The binder covers a patch of the molybdopterin synthase sulfur carrier subunit that runs from two helices, across an exposed strand surface, to the Gly-Gly tail at the C terminus.

Target sequence: MPKVTVRYWAAAKAAAGVAEEPYDADTLADALAAVRARHPGELTRVLQRCSFLVDGDPVGTRAHETVRLAEGGTVEVLPPFAGG

Starting antibody Fv: VH: QVQLVESGGGVVRPGRSLRLSCAASGFTVNDYVMNWVRQAPGKGLEWVAYILEGGDLTYYRDSVKGRFTISRDDSKNTLYLQMNSLRTEDTAVYYCARVAPGDDDDIMPNLGRDVWGLGTTVTVSS VL: DIVMTQSPLSLSVTPGEPASISCRSSQSLDVLKLITALDWYLQKPGHSPQLLIYLASNRFSGVPDRFSGSGSGTEYTLKISRVEAEDVGVYYCMQRGELSPTFGQGTKLEIK

Co-folded model of the target and the binder:
Amino acid sequence: MPKVTVRYWAAAKAAAGVAEEPYDADTLADALAAVRARHPGELTRVLQRCSFLVDGDPVGTRAHETVRLAEGGTVEVLPPFAGG
Amino acid sequence: QVQLVESGGGVVRPGRSLRLSCAASGFTVNDYVMNWVRQAPGKGLEWVAYILEGGDLTYYRDSVKGRFTISRDDSKNTLYLQMNSLRTEDTAVYYCARVAPGDDDDIMPNLGRDVWGLGTTVTVSS
Amino acid sequence: DIVMTQSPLSLSVTPGEPASISCRSSQSLDVLKLITALDWYLQKPGHSPQLLIYLASNRFSGVPDRFSGSGSGTEYTLKISRVEAEDVGVYYCMQRGELSPTFGQGTKLEIK
């Protein structure tokens, strides 16, 4: 399984308590499931409102199980910049 | 036309409570990130709190956390700020503001606070 | 919290002349090299604030093109190419790159 870095911004970073974490996952769906398992509280709730980039590319409306991850890749977790 | 109107300000003693209301027209409050921003007499703008669209995720400046609660009532299309344990340093004009959403299906963030109310004055004095 | 420092705090300008307002942040406001989380607001005398510039350089709808924003990292500038009487008021920069947005102190612009 690819090793990826999940990076958190704004409210997601506050909820995670760290700026980034490593995960082993084949798809975005698998990575996010692992994130929710490690952080079942506030970060899991924040994730429901996040957008994601995989290796700098917006995921958009694609089903997360179809988004494959690459070895050494990144997942950026972007809540709405809600403070506006 | 899009409009925000605040009410509920007044003069109170320290330690008391007030609830501010922000009535919205021309748009649905629940669809937008909503903010309270305050301005002490002769001073600059200071963010107080925001509530995310569609849910109950709320965030506060440190100095009001635990004392103030931002909320909304979808049936009245109204945003609220419940202010408990008021202090003299809470004296300000309080504005509500809507955040214009970013366009599209990517990471484009919101455009900023595009609609503001006229403000309601809160004076906390002994 | 990110501290936002504006300069000058007060500015007196002859009509038709340019004006420049600076804003410095205590840390970078760049997000993923894609967005710069800095907005500019104007509060005219007796009025609520109004949005001028979002994300450092984008004019909000209806804002005259004599207003422009620039900058990145920790240094930002709002420029008015030709000041008009309607531009009088207090200008605020605001960061929203972290959990808690913060404003600069404000810059009061007057006509002389």
């Amino acid at each position: 399984m690819p090793k990826v870095t999940v990076r958190y911004w704004a409210a997601a970073k506050a909820a995670a308590g760290v700026a980034e974490e490593p995960y082993d996952a084949d798809t975005l769906a698998d990575a996010l499931a692992a994130v929710r398992a490690r952080h079942p509280g506030e970060l899991t709730r924040v994730l429901q409102r996040c957008s994601f980039l995989v290796d700098g590319d917006p995921v958009g409306t694609r089903a997360h199980e179809t988004v494959r991850l690459a070895e050494g890749g990144t997942v950026e977790v972007l809540p709405p910049f809600a403070g506006g | 036309q899009v409009q925000l109107v605040e009410s509920g300000g007044g003069v109170v003693r320290p330690g008391r409570s007030l609830r501010l209301s922000c009535a919205a027209s021309g748009f649905t409050v629940n669809d937008y990130v909503m903010n309270w921003v305050r301005q002490a007499p002769g001073k600059g703008l200071e963010w107080v709190a925001y509530i995310l669209e569609g849910g109950d995720l709320t965030y506060y400046r440190d100095s009001v956390k635990g004392r103030f609660t931002i909320s909304r009532d979808d049936s009245k299309n109204t945003l609220y700020l419940q202010m408990n344990s008021l202090r003299t340093e809470d004296t300000a004009v309080y504005y509500c503001a809507r955040v214009a959403p970013g366009d599209d299906d990517d990471i484009m963030p919101n455009l900023g606070r595009d609609v503001w109310g006229l403000g309601t004055t809160v004076t906390v004095s002994s | 919290d990110i501290v936002m420092t504006q300069s000058p705090l007060s500015l007196s300008v002859t009509p038709g002349e340019p004006a420049s307002i600076s804003c410095r942040s205590s840390q970078s406001l760049d997000v993923l090299k894609l967005i710069t989380a800095l907005d500019w607001y104007l509060q005219k005398p007796g009025h609520s604030p109004q949005l001028l510039i979002y994300l450092a350089s984008n004019r909000f709808s209806g804002v005259p093109d004599r207003f422009s924003g620039s900058g990145s990292g920790t240094e930002y500038t709002l420029k008015i190419s030709r000041v008009e009487a309607e531009d009088v008021g207090v200008y605020y920069c605001m960061q929203r790159g972290e959990l808690s947005p913060t404003f600069g102190q404000g810059t009061k612009l007057e006509i002389k």

Numbering is sequential along each chain. The structures are computer models, and every effect on binding is predicted from their interfaces. Each design is built on, and compared with, the best so far, called the template.

## Design 1

Heavy-chain I107V, in CDR-H3, is expected to leave binding about the same. Isoleucine lies against target Leu53 and Leu78 on the strands. The shorter valine keeps Leu53 and trades Leu78 for Pro58, so either branched side chain seems to suit this hydrophobic patch. The starting Fv remains the template.

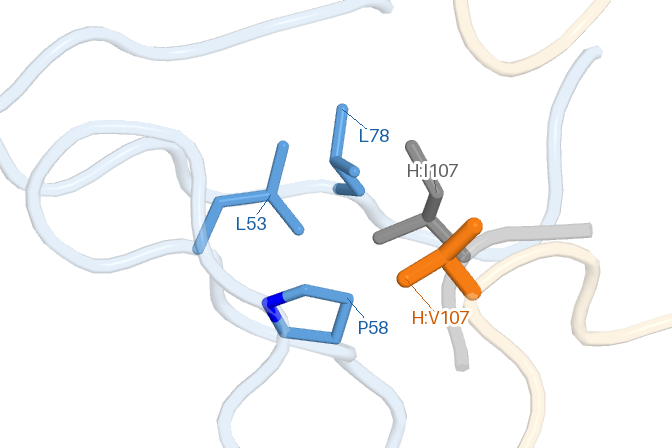
Heavy-chain I107V, with the old side chain gray, the new one orange, and target Leu53, Pro58 and Leu78 blue. Here and below, any dashes link polar atoms that lie close in one sampled model; the text follows the consensus of the predictions, so the two can differ.

## Design 2

Heavy-chain Y59L/D106N with light-chain L32Y/R96S is expected to be a much weaker binder. In the template, heavy-chain Tyr59 meets target Ala11, and heavy-chain Asp106 grazes Ser51 and Pro58. Light-chain Leu32 rests on target Trp9, Glu76 and Leu78, and light-chain Arg96 on Gly84. The variant cannot be placed reliably, leaving the cause open.

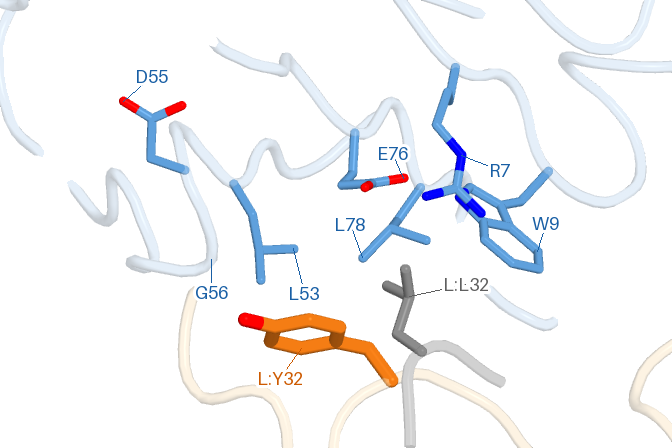
Light-chain L32Y, overlaid on the template's pose, near target Trp9, Glu76 and Leu78.

## Design 3

A much weaker binder is also expected from heavy-chain N35S/L57E/I107F/R113Q. Asn35 only brushes the target's tail, but Leu57 covers target Val46, Ile107 sits on the strands, and Arg113 hydrogen-bonds to the backbone of target Gly83. Charge beside Val46 or bulk on the strands could hurt, though there is no dependable pose to confirm either.

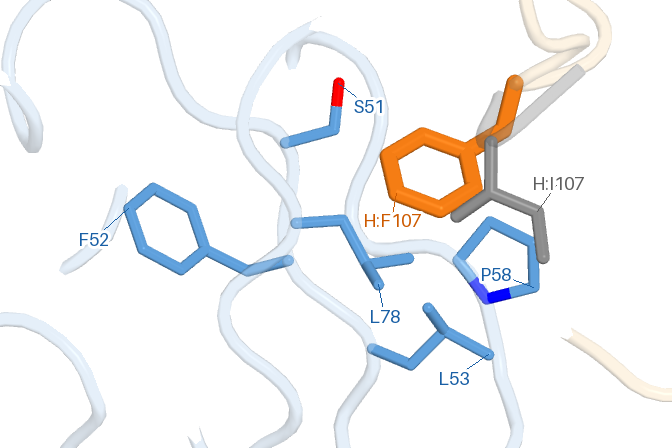
Heavy-chain I107F, overlaid on the template's pose, with target Leu53, Pro58 and Leu78.

## Design 4

Heavy-chain V33Y, in CDR-H1, makes no appreciable difference to predicted binding. Valine has no persistent partner, whereas tyrosine reaches target Pro80 and Gly83. The ring evidently has room beside the tail, but it is not kept.

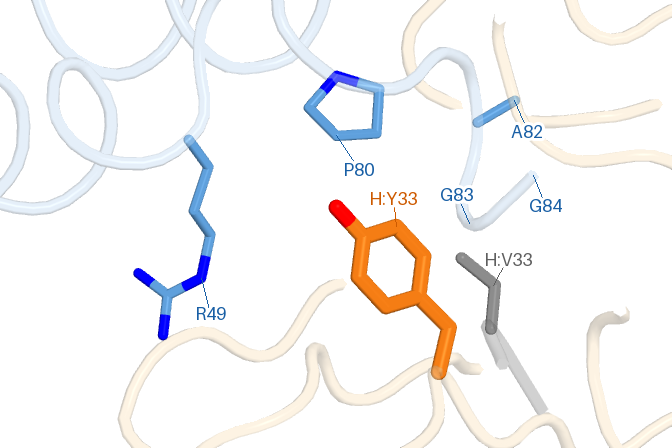
Heavy-chain V33Y beside target Pro80, Ala82 and Gly83.

## Design 5

With heavy-chain R113L, in CDR-H3, the Fv is expected to bind about as well as the template. The hydrogen bond to target Gly83 gives way to nonpolar contact. Light-chain Met94 also reaches that glycine, while heavy-chain Tyr50 loses it. The hydrogen bond looks replaceable, and the template stands.

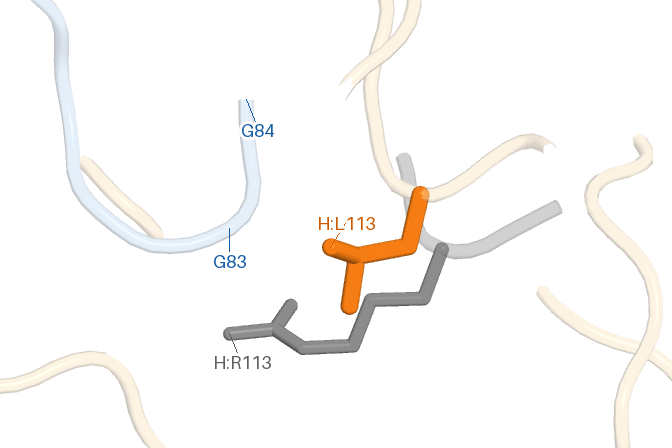
Heavy-chain R113L with target Gly83 and Gly84.

## Design 6

Heavy-chain Y50L/D106T/I107F plus light-chain D39S is expected to give a far weaker binder. Heavy-chain Tyr50 loses the ring that lies against target Ala82 and Gly83, while both replaced aspartates make only marginal contact. No trustworthy pose emerges. Sharing I107F with design 3 casts suspicion on phenylalanine, but neither design isolates it.

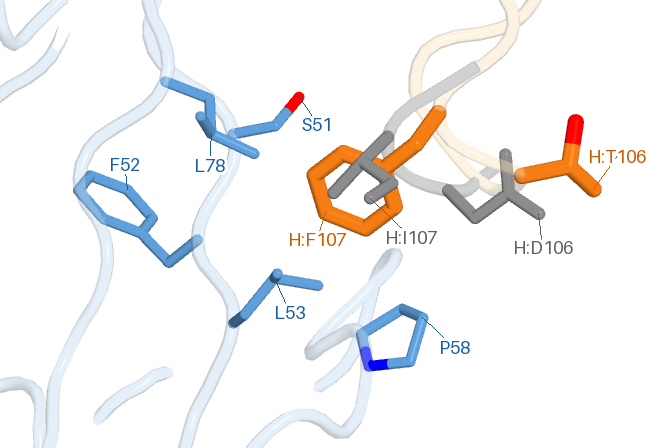
Heavy-chain D106T/I107F near target Ser51, Leu53, Pro58 and Leu78.

## Design 7

Predicted binding holds level with heavy-chain Y59F/D106T/R113N and light-chain I35Y. Heavy-chain Phe59 still meets target Ala11, heavy-chain Asn113 preserves the Gly83 hydrogen bond, and light-chain Tyr35 stays on Phe81. Heavy-chain Thr106 has no lasting contact. Elsewhere, a new hydrogen bond from heavy-chain Asn110 to the target's Phe81 backbone may offset lost packing on Gly84. Nothing is carried forward.

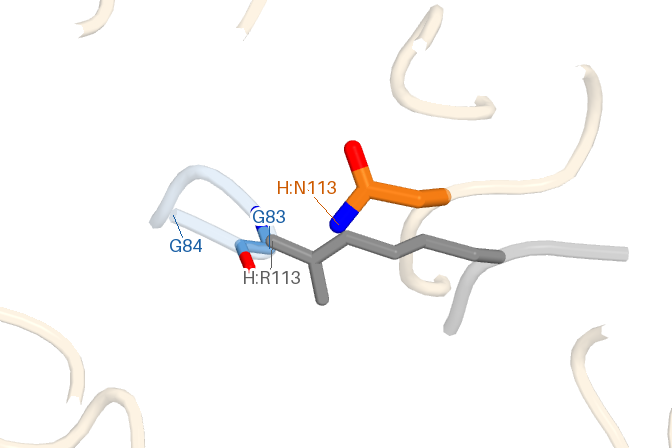
Heavy-chain R113N beside target Gly83 and Gly84.

## Design 8

Light-chain R96H/L99V, in CDR-L3, is expected to be a weaker binder. The arginine reaches target Gly84 and the leucine reaches Ala11 on a helix. Shorter replacements may fall short of both, although the variant's placement is too uncertain to tell.

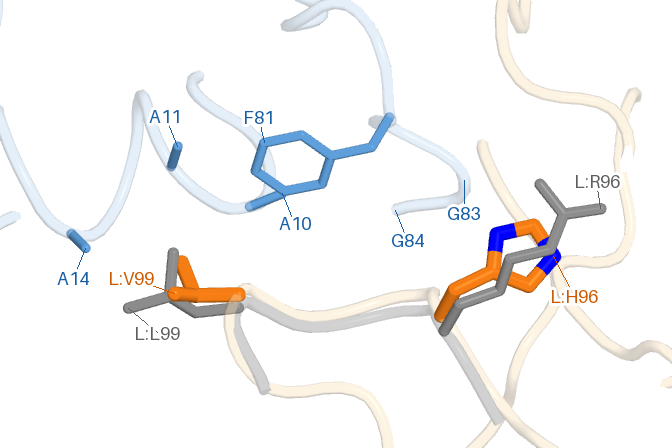
Light-chain R96H/L99V with target Ala11, Ala14, Phe81 and Gly84.

## Design 9

Heavy-chain P109I, in CDR-H3, is expected to be a stronger binder. Proline only skims target Phe81, and isoleucine has no stable contact here, so the gain appears indirect. The backbone of neighbouring heavy-chain Met108 now hydrogen-bonds to target Ser51, while heavy-chain Leu52 gains Arg49 and light-chain Leu99 gains Ala14. Removing proline's constraint may let the loop settle against the strand. This becomes the template.

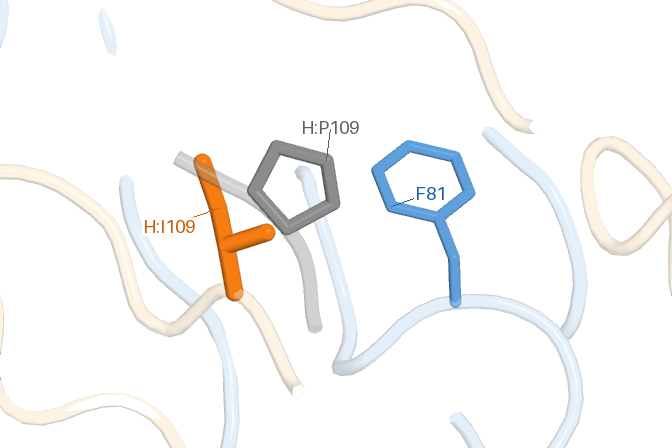
Heavy-chain P109I near target Phe81.

## Design 10

Heavy-chain V33F is expected to be neither stronger nor weaker than the new template. Valine now touches target Gly83, and phenylalanine adds Pro80 and Gly84. However, heavy-chain Arg113 loses a hydrogen bond to the target's Ala82 backbone, perhaps cancelling the extra packing. The template keeps valine.

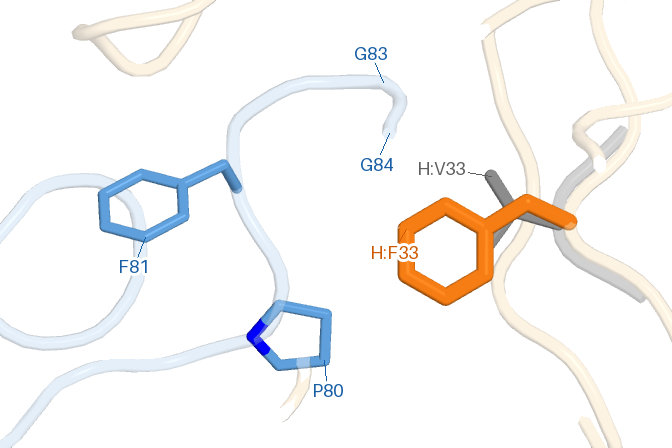
Heavy-chain V33F with target Pro80, Gly83 and Gly84.

## Design 11

Pairing heavy-chain M108Q with light-chain V31F leaves expected binding essentially unchanged. Glutamine gives up methionine's contact with target Arg49 but retains the Ser51 hydrogen bond, which comes from its backbone. Phenylalanine, in CDR-L1, covers target Trp9 and Phe81 as valine does. Neither mutation is retained.

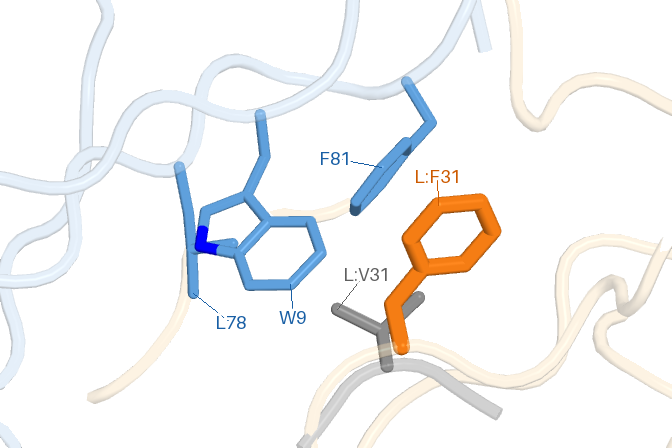
Light-chain V31F beside target Trp9, Leu78 and Phe81.

## Design 12

From heavy-chain V33F/G55T/D105P with light-chain I35F, a stronger binder is expected. Heavy-chain Phe33 adds target Ala82 to valine's Gly83 contact, and light-chain Phe35 replaces isoleucine against Phe81, pairing two aromatic rings. Heavy-chain Thr55 loses glycine's faint contact with target Arg49, and heavy-chain Pro105 loosens aspartate's contact with Thr61. Heavy-chain Tyr59 also gains packing against target Glu42. V33F alone was neutral, so the benefit presumably needs at least one of the others. All four enter the template.

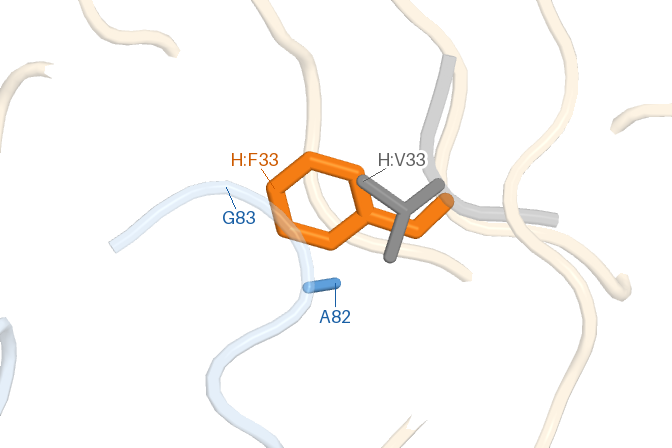
Heavy-chain V33F with target Ala82 and Gly83.

## Design 13

Heavy-chain I107N with light-chain P101L is expected to bind far more weakly. Asparagine abandons target Leu53 and Pro58 and merely grazes Ser51, whereas the light-chain leucine keeps proline's contact with Gly83. CDR-H2 also loses packing on target Glu42 and Val46. A polar amide on the hydrophobic patch is the likelier cause, though it is not tested alone.

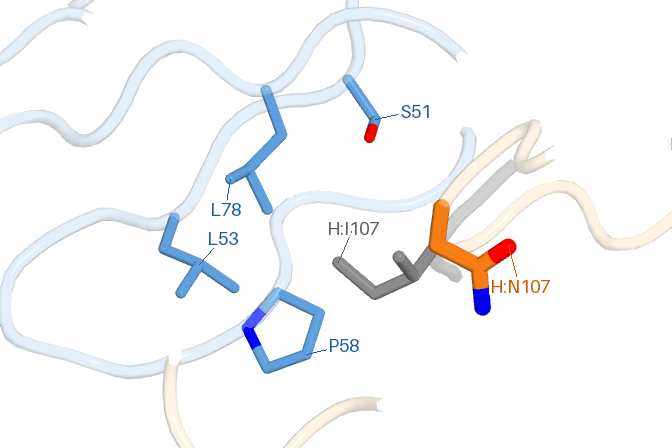
Heavy-chain I107N near target Ser51, Leu53, Pro58 and Leu78.

## Design 14

For heavy-chain M108P/I109V, the expectation is a weaker binder. Proline lies against target Ser51 and Leu78, but the backbone hydrogen bond to Ser51 disappears, plausibly because proline has no amide hydrogen. Isoleucine, which in this template contacts target Pro80 and Phe81, becomes a valine that scarcely reaches Phe81. The pose shifts too, and either mutation could be responsible.

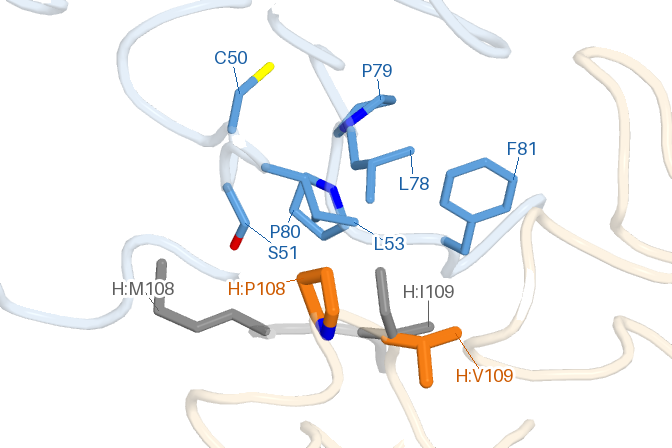
Heavy-chain M108P/I109V with target Ser51, Leu78, Pro80 and Phe81.

## Design 15

Combining heavy-chain R113S with light-chain V31W/E98F/S100H is expected to produce a much weaker binder. Serine loses arginine's hydrogen bond to target Ala82. Tryptophan keeps target Trp9 but exchanges Phe81 for Ala10 and Leu78. Light-chain positions 98 and 100 make little contact before or after. Heavy-chain Phe33 and Tyr50 both lose target Gly83, suggesting a disturbed fit around the tail that cannot be assigned to one mutation.

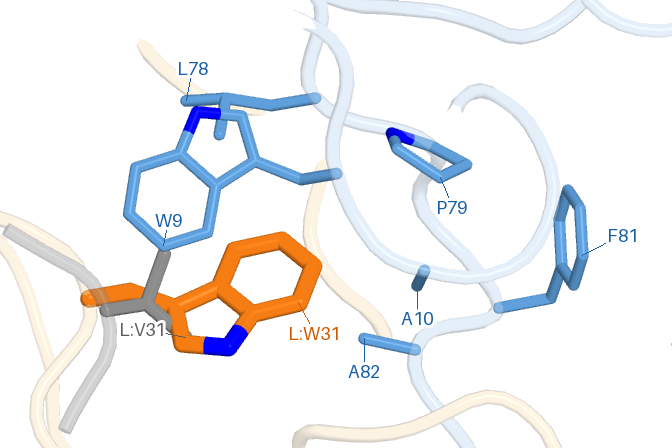
Light-chain V31W beside target Trp9, Ala10, Leu78 and Phe81.

## Design 16

Heavy-chain L52D/Y59R, in CDR-H2, is expected to be a stronger binder. Tyrosine's hydrogen bond and packing with target Glu42 become an arginine salt bridge. Aspartate just reaches target Arg49, where leucine had no consistent contact. Light-chain Glu98 also gains a salt bridge to target Lys13, and light-chain Arg96 a backbone hydrogen bond to Gly84. Better charge matching probably explains the pair's effect, and both are kept.

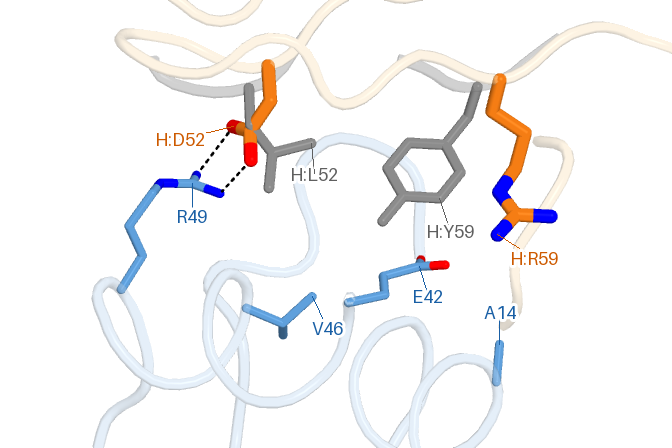
Heavy-chain L52D/Y59R with target Glu42, Val46 and Arg49.

## What the target wants

Design 16 is the best overall and is expected to be a much stronger binder than the starting Fv. It carries heavy-chain V33F/L52D/G55T/Y59R/D105P/P109I and light-chain I35F.

Final sequence: VH: QVQLVESGGGVVRPGRSLRLSCAASGFTVNDYFMNWVRQAPGKGLEWVAYIDEGTDLTRYRDSVKGRFTISRDDSKNTLYLQMNSLRTEDTAVYYCARVAPGDDPDIMINLGRDVWGLGTTVTVSS VL: DIVMTQSPLSLSVTPGEPASISCRSSQSLDVLKLFTALDWYLQKPGHSPQLLIYLASNRFSGVPDRFSGSGSGTEYTLKISRVEAEDVGVYYCMQRGELSPTFGQGTKLEIK

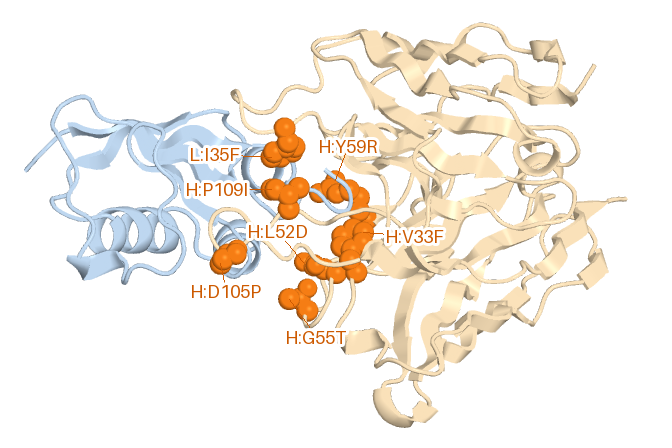
The final complex, with the target pale blue, the binder pale orange, and side chains that differ from the start as orange spheres.

On the strands, the predictions favor isoleucine or valine at heavy-chain 107 against target Leu53. They also favor a backbone at heavy-chain 108 free to bond with target Ser51, followed by isoleucine rather than proline at 109. Hydrophobic side chains at light-chain 31, 32 and 35 cover target Trp9 and Phe81.

Around the tail, the preferred model uses the rings of heavy-chain Phe33 and Tyr50, with hydrogen bonds to the target's backbone from heavy-chain Asn110 and Arg113 and light-chain Arg96. On and beside the helices, it matches charges: heavy-chain Arg59, Asp56 and Glu53 pair with target Glu42, Arg45 and Arg49, respectively, and light-chain Glu98 with Lys13. Light-chain Leu99 covers the nearby alanines.

The predictions argue against asparagine or phenylalanine at heavy-chain 107, proline at heavy-chain 108, and shortening light-chain 96 and 99, although each warning comes from combined mutations. Simply adding a ring at heavy-chain 33 brings more contact but no predicted gain.